User: The target is a RelE/StbE family addiction module toxin from Rickettsiales: MVWKIEFTKSADKEFSKLTKDVKKAIYQYLIKNVSISPRNHGLQLKSVGIIKLWRYRVRDYRLICQIKDHEVTVLVIKIGKRDAVYKNLD

The starting nanobody, numbered sequentially rather than by an antibody scheme, is: QVQLVESGGGVVQPGRSLRLSCAASGFLSPMDVMGWYRQAPGKQRELVASILLADDSTNYADSVKGRFTISRDNSKNTMYLQMNSLKPEDTAVYYCAKGHVQDTSEEDYYWGQGTQVTVSS

Predicted complex (target, then binder):
Amino acid sequence: MVWKIEFTKSADKEFSKLTKDVKKAIYQYLIKNVSISPRNHGLQLKSVGIIKLWRYRVRDYRLICQIKDHEVTVLVIKIGKRDAVYKNLD
Amino acid sequence: QVQLVESGGGVVQPGRSLRLSCAASGFLSPMDVMGWYRQAPGKQRELVASILLADDSTNYADSVKGRFTISRDNSKNTMYLQMNSLKPEDTAVYYCAKGHVQDTSEEDYYWGQGTQVTVSS
Repeated sequence: MVWKIEFTKSADKEFSKLTKDVKKAIYQYLIKNVSISPRNHGLQLKSVGIIKLWRYRVRDYRLICQIKDHEVTVLVIKIGKRDAVYKNLD
Repeated sequence: QVQLVESGGGVVQPGRSLRLSCAASGFLSPMDVMGWYRQAPGKQRELVASILLADDSTNYADSVKGRFTISRDNSKNTMYLQMNSLKPEDTAVYYCAKGHVQDTSEEDYYWGQGTQVTVSS
């Protein structure tokens, strides 16, 4: 089973500001790891309310994603460096 | 929904150049691949060039390598095909297309209506 990778408009905007090397690294990680087995990589964040989020690490960057089981989709919500990615996550 | 509109086609002499444009409306994602396809009369549609929106990496058909260049302007949601050293065998209807990189069939892509390129002496 292959999970479809989607981006929010906000995450796309954050992605567009990255260097080409970092974009390639994130793209490869999403395709090769997250799309294949999203829960066997990264770390589930503590739940806030009903939505459960997952964090992945690619170089100095972190990806915050929602795994949507019903849609077999992983939605990339936020991209940022280490601590910065958690600002305004709530 | 995404809509794609091609422009820039025409009739040119061999050896000349043309620049095709594809304006995309709607949301474009890093997971999207955009490309140019062409179909000559009596032939199957073939990929000419593609660009991955994630990192702007490109791919070209062997028949156009060194002559054609695909590029995009992210600020305008526009993709281009610069066609240099045109040959009569480049005569075809050129289509702009957009799909998700994980799509397994080109039938799932969004397609423009095409623009005619005719190379004749």

Advisor: All structures and outcomes here are computed predictions, and none has been checked by experiment.

User: What does F27Y do in the binder?

Advisor: It makes no appreciable predicted difference, so the parent sequence stays. In CDR1, Phe27 rests against target Lys9 and Asp12. Tyrosine keeps the Lys9 contact and hydrogen-bonds to the target's Asp12 and Phe7 backbone, but these extra bonds bring no evident benefit here.

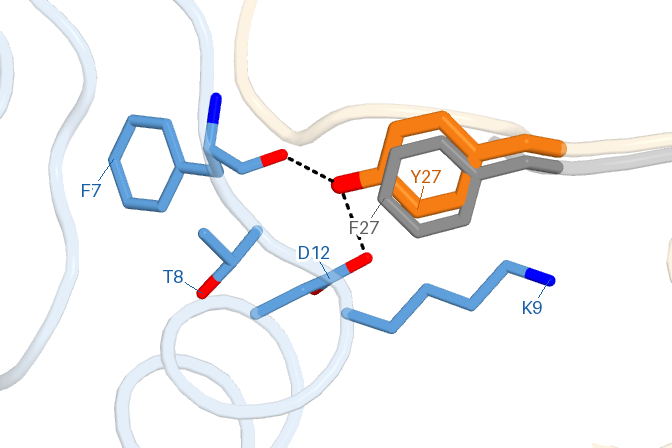
F27Y beside target Phe7, Thr8, Lys9 and Asp12, with the old side chain gray, the new one orange and target residues blue. In every panel, a dashed line is a polar contact in that particular model; the description keeps to bonds found in a majority of the models.

User: And V101T?

Advisor: This is a predicted gain, and the mutant becomes the parent sequence. Val101 in CDR3 lies against target Tyr27, whereas threonine hydrogen-bonds to it. The two side chains are similar in size and branching, so the benefit probably comes from giving the tyrosine a polar partner.

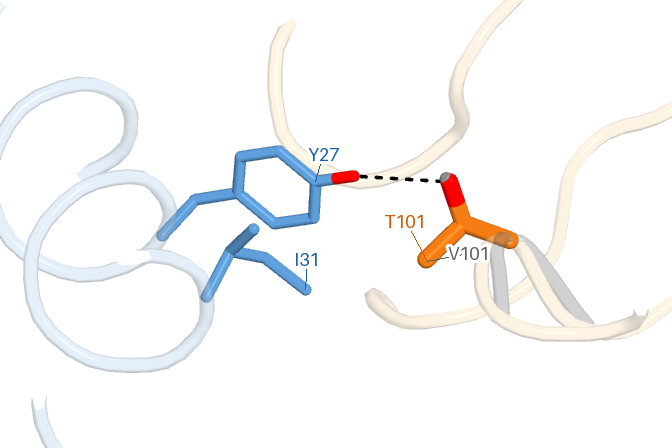
V101T with target Tyr27 and Ile31.

User: How does D55G fare?

Advisor: It gives a predicted loss and is dropped. Asp55 in CDR2 only grazes target Lys20 and Lys24, and the mutant cannot be placed reliably. Glycine may forfeit a weak attraction to those lysines or loosen the loop.

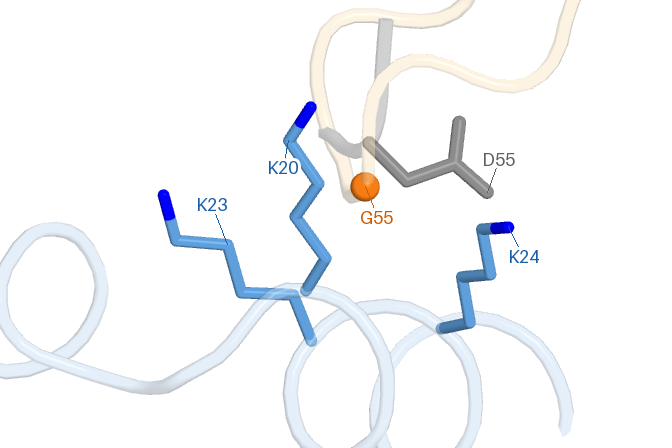
D55G with target Lys20, Lys23 and Lys24.

User: What about F27Y+P30A+D32H?

Advisor: Together they bring a predicted gain, and all three CDR1 replacements enter the parent sequence. Binder Tyr27 retains the contacts with target Lys9 and Asp12 and adds a hydrogen bond to the latter. Ala30 sits against target Phe7 and Phe15 as proline does, but now bonds to Asp12 through its backbone. Binder Ser29 also gains a bond to Asp12, while Met31 loses touch with target Ile31. Neither residue at binder position 32 makes a lasting contact. This mutant alone cannot apportion the credit.

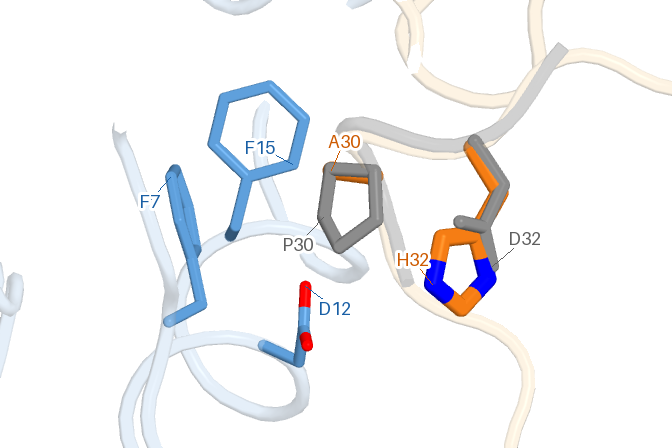
P30A and D32H with target Phe7, Asp12 and Phe15.

User: What happens with T104V?

Advisor: The prediction is essentially unchanged, and Thr104 stays. Neither side chain at this CDR3 position engages the target consistently.

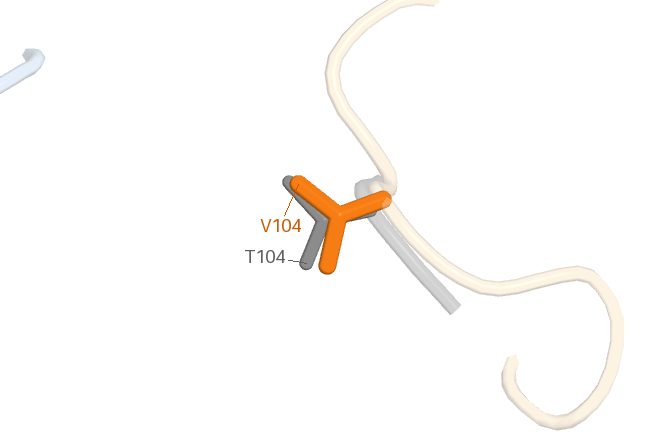
T104V, with no target residue near enough to draw.

User: And L53N?

Advisor: A predicted loss results, so Leu53 remains. Neither residue at this CDR2 position holds a contact with the target, so the contacts do not explain it.

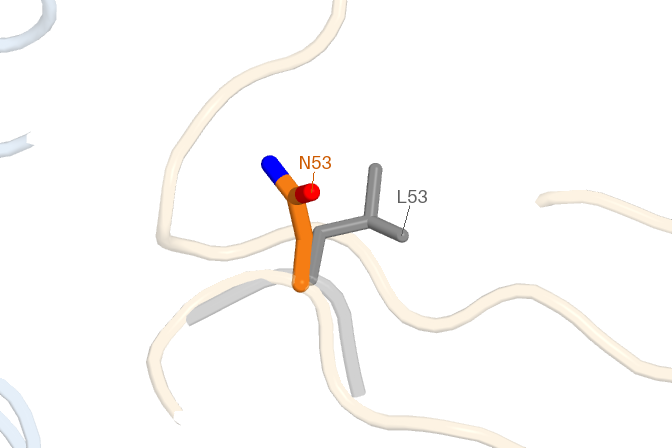
L53N, with no target residue within drawing range.

User: What does A30P do?

Advisor: Restoring proline causes a predicted loss, and Ala30 is kept. Proline still meets target Phe7, Asp12 and Phe15, and binder Met31 regains target Ile31, but the hydrogen bonds from binder positions 29 and 30 to Asp12 disappear. Proline has no backbone NH to donate, which likely explains the preference for alanine.

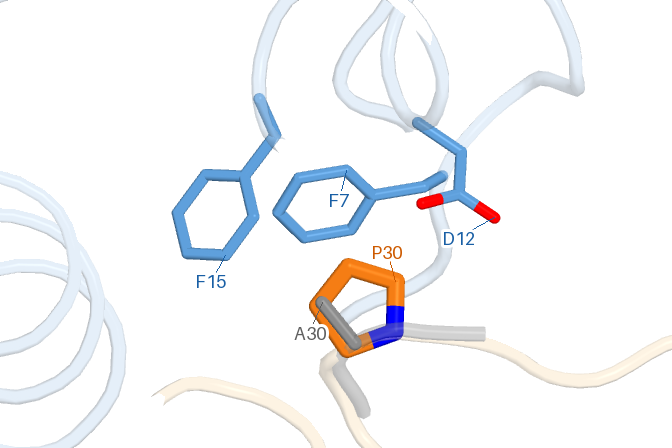
A30P with target Phe7, Asp12 and Phe15.

User: How about Y27P+D55S+D103E?

Advisor: The predicted loss is large, and none is retained. In the parent sequence, binder Tyr27 engages target Lys9 and Asp12, Asp55 skims target Lys20 and Lys24, and Asp103 in CDR3 brushes target Lys4. The mutant has no dependable placement. Removing the tyrosine is a plausible cause, but the three effects cannot be separated.

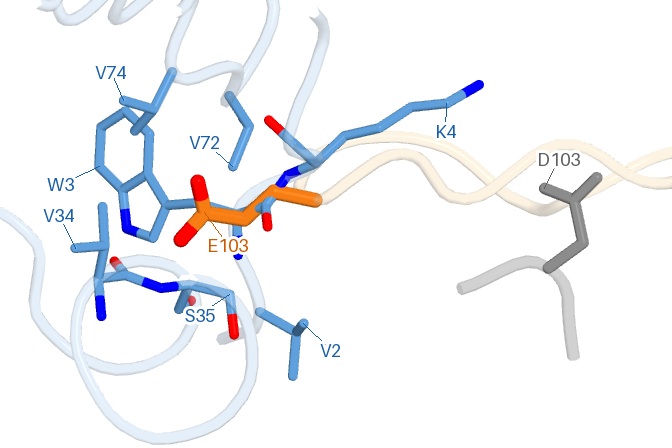
D103E laid onto the parent sequence's pose, with target residues including Val2, Trp3 and Lys4.

User: What comes of M31T?

Advisor: It produces a predicted loss, so Met31 stays. This CDR1 methionine spans target Ile5, Phe7 and Tyr27, while threonine reaches only the first two. Binder Leu52 and Thr101 also lose their packing against target Tyr27, suggesting that a long nonpolar side chain helps hold this cluster together.

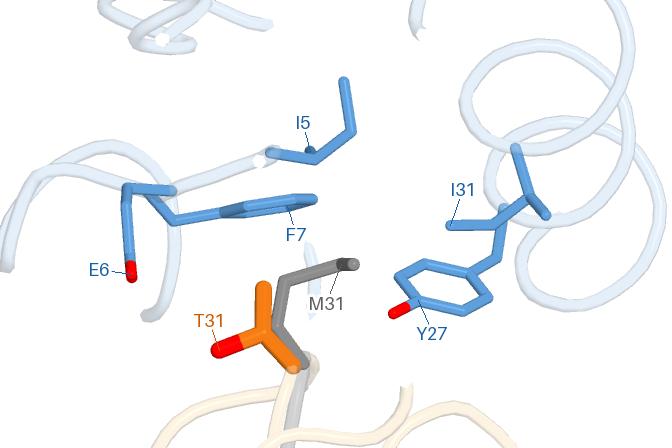
M31T with target Ile5, Glu6, Phe7, Tyr27 and Ile31.

User: And Y27K+S29M+H100Q?

Advisor: This mutant shows a large predicted loss and is discarded. Binder Tyr27 and Ser29 both hydrogen-bond to target Asp12, while His100 in CDR3 leans on target Lys4 and bonds to the Ile5 backbone. With all three replaced, no reliable arrangement emerges, and no single replacement can be blamed.

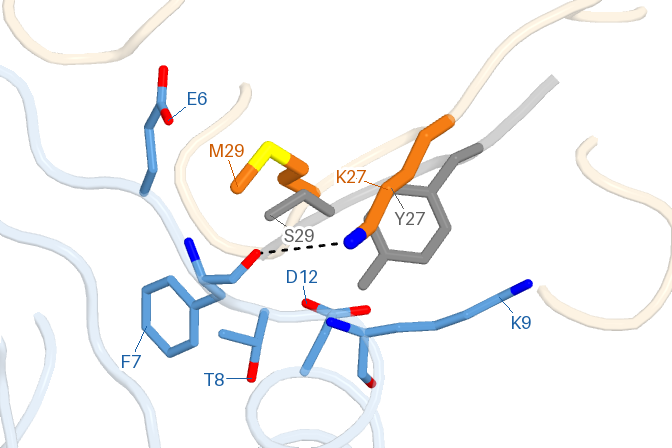
Y27K and S29M with target Glu6, Phe7, Thr8, Lys9 and Asp12.

User: What about Y27N?

Advisor: A large predicted loss follows, and the parent sequence stands. Binder Tyr27 lies along target Lys9 and Asp12 and bonds to the latter; where the mutant sits is uncertain. Asparagine can donate hydrogen bonds, but probably lacks the reach and broad surface needed here.

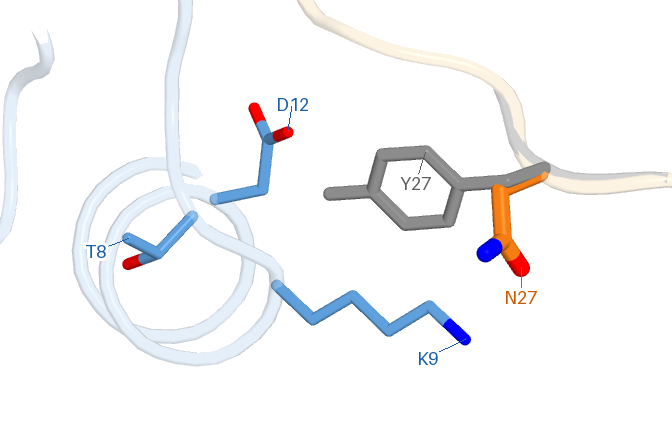
Y27N laid onto the parent sequence's pose, with target Thr8, Lys9 and Asp12.

User: And Y27F?

Advisor: It brings a large predicted loss, so tyrosine stays. The ring still contacts target Lys9 and Asp12, but the hydroxyl's bond to Asp12 is gone, as is the one from binder Ser29. Since F27Y is neutral in the starting design, the hydroxyl's value seems to depend on its surroundings, perhaps on Ser29 and Ala30 gripping the same carboxylate.

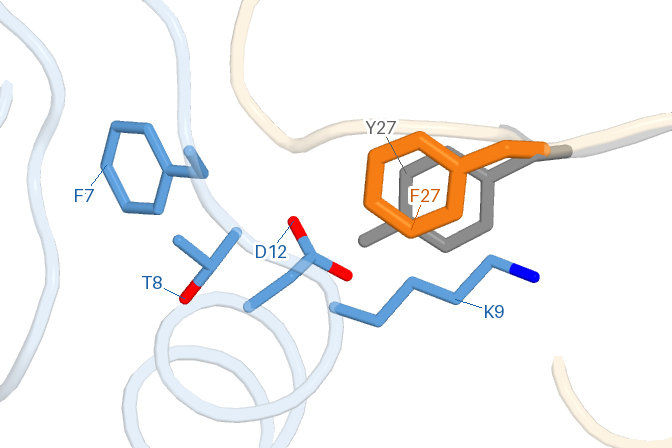
Y27F with target Phe7, Thr8, Lys9 and Asp12.

User: How does A54V do?

Advisor: The result is a predicted loss, and Ala54 remains in CDR2. Both side chains touch target Phe15 and Tyr27. With valine, however, binder Leu52 and Thr101 no longer pack against that tyrosine, and Gln102 loses target Lys4. The added bulk may push neighboring parts of the binder away.

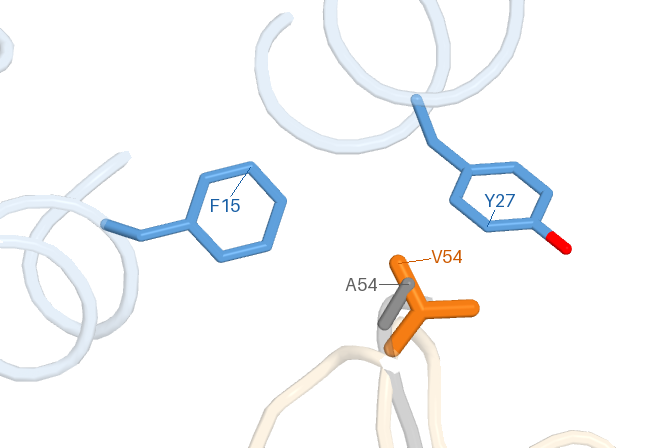
A54V with target Phe15 and Tyr27.

User: What does S29R do?

Advisor: It leads to a large predicted loss and is set aside. Ser29 in CDR1 hydrogen-bonds to target Asp12, whereas the mutant finds no convincing binding position. Arginine could in principle pair with aspartate, but may be too large for this spot.

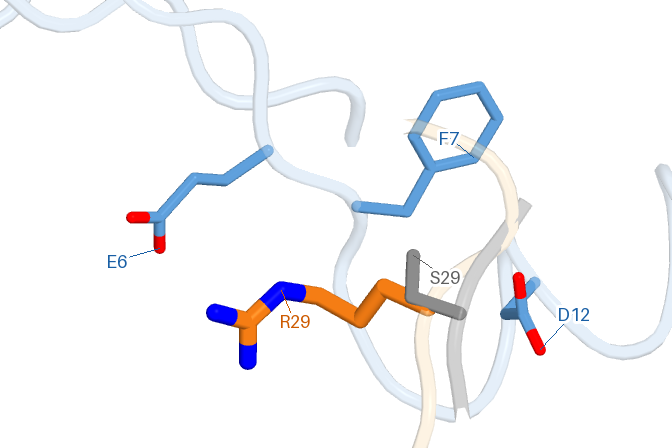
S29R with target Glu6, Phe7 and Asp12.

User: What about T101N?

Advisor: The predicted loss is large, leaving Thr101 in place. In the current parent sequence, threonine both bonds to target Tyr27 and nestles against it. Asparagine keeps only the hydrogen bond, and the original valine offers only packing, so this position appears to favor having both.

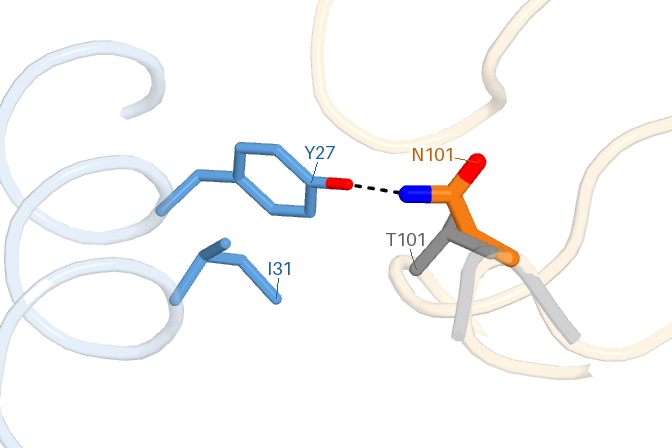
T101N with target Tyr27 and Ile31.

User: And H100Y?

Advisor: This is a large predicted loss, and His100 is retained. Histidine contacts target Lys4 and bonds to the Ile5 backbone, but the mutant's placement is unresolved. Tyrosine is longer and carries its polar group farther out, so it may be unable to reproduce that geometry.

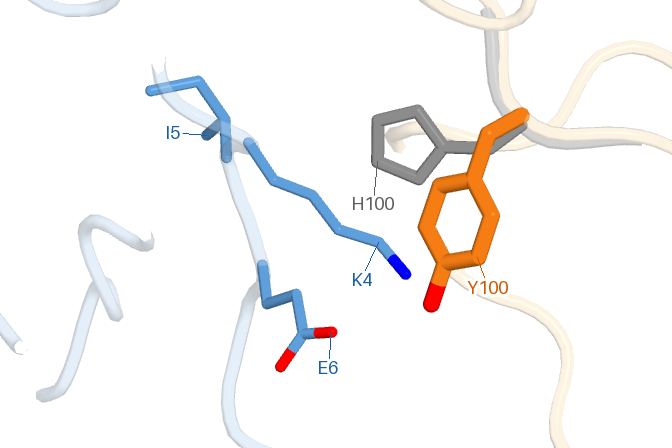
H100Y with target Lys4, Ile5 and Glu6.

User: What happens with E106L?

Advisor: It yields a predicted gain and joins the parent sequence. Neither glutamate nor leucine at this CDR3 position has a persistent target contact, so the contacts leave the gain unexplained.

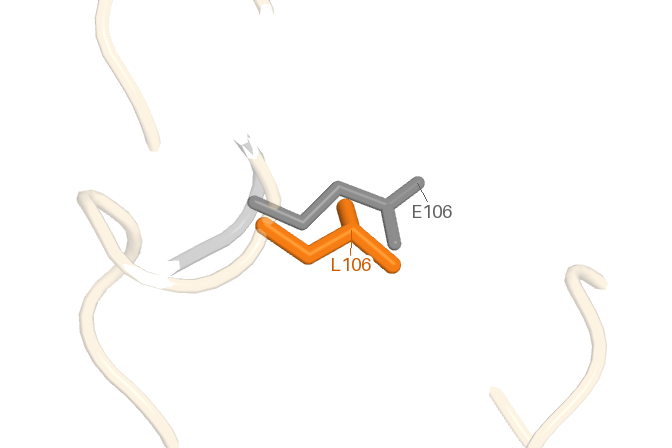
E106L, with no target residue close enough to show.

User: Which design is best overall?

Advisor: It carries F27Y+P30A+D32H+V101T+E106L and shows a large predicted gain over the start, with moderate confidence in its modelled interface. Its sequence is: QVQLVESGGGVVQPGRSLRLSCAASGYLSAMHVMGWYRQAPGKQRELVASILLADDSTNYADSVKGRFTISRDNSKNTMYLQMNSLKPEDTAVYYCAKGHTQDTSLEDYYWGQGTQVTVSS

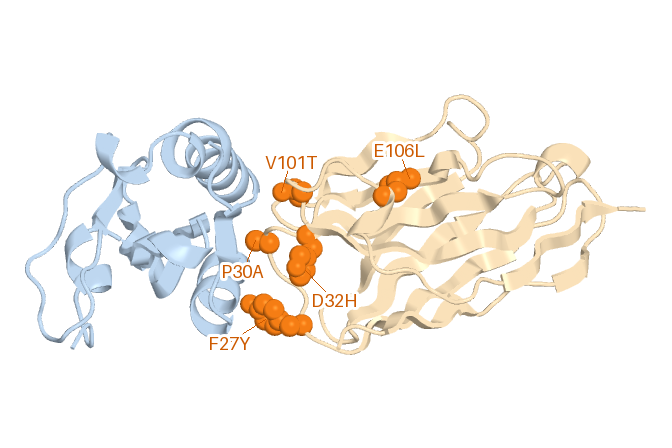
The final complex, with the target pale blue, the binder pale orange and side chains that differ from the start as orange spheres.

User: What does this target want from a binder?

Advisor: The predictions favor three features. The first is a group of hydrogen-bond donors around target Asp12, supplied in CDR1 by the aromatic Tyr27, the small Ser29 and the backbone of Ala30.

The second is a close fit over target Ile5, Phe7, Phe15 and Tyr27. Here the binder does best with a long nonpolar Met31, a small Ala54 and a Thr101 that both packs and hydrogen-bonds, with Leu52 adding nonpolar contact.

The third is hydrogen bonding to the target backbone, from binder His100 to Ile5 and from Gln102 to Trp3 and Ile5, although no mutant tests Gln102.

The predictions also favor binder Leu53, Asp55 and Leu106, despite little or no direct contact. They disfavor removing the ring or hydroxyl at binder position 27, proline at 30, a short side chain at 31, asparagine at 101, and extra bulk at 29, 54 or 100.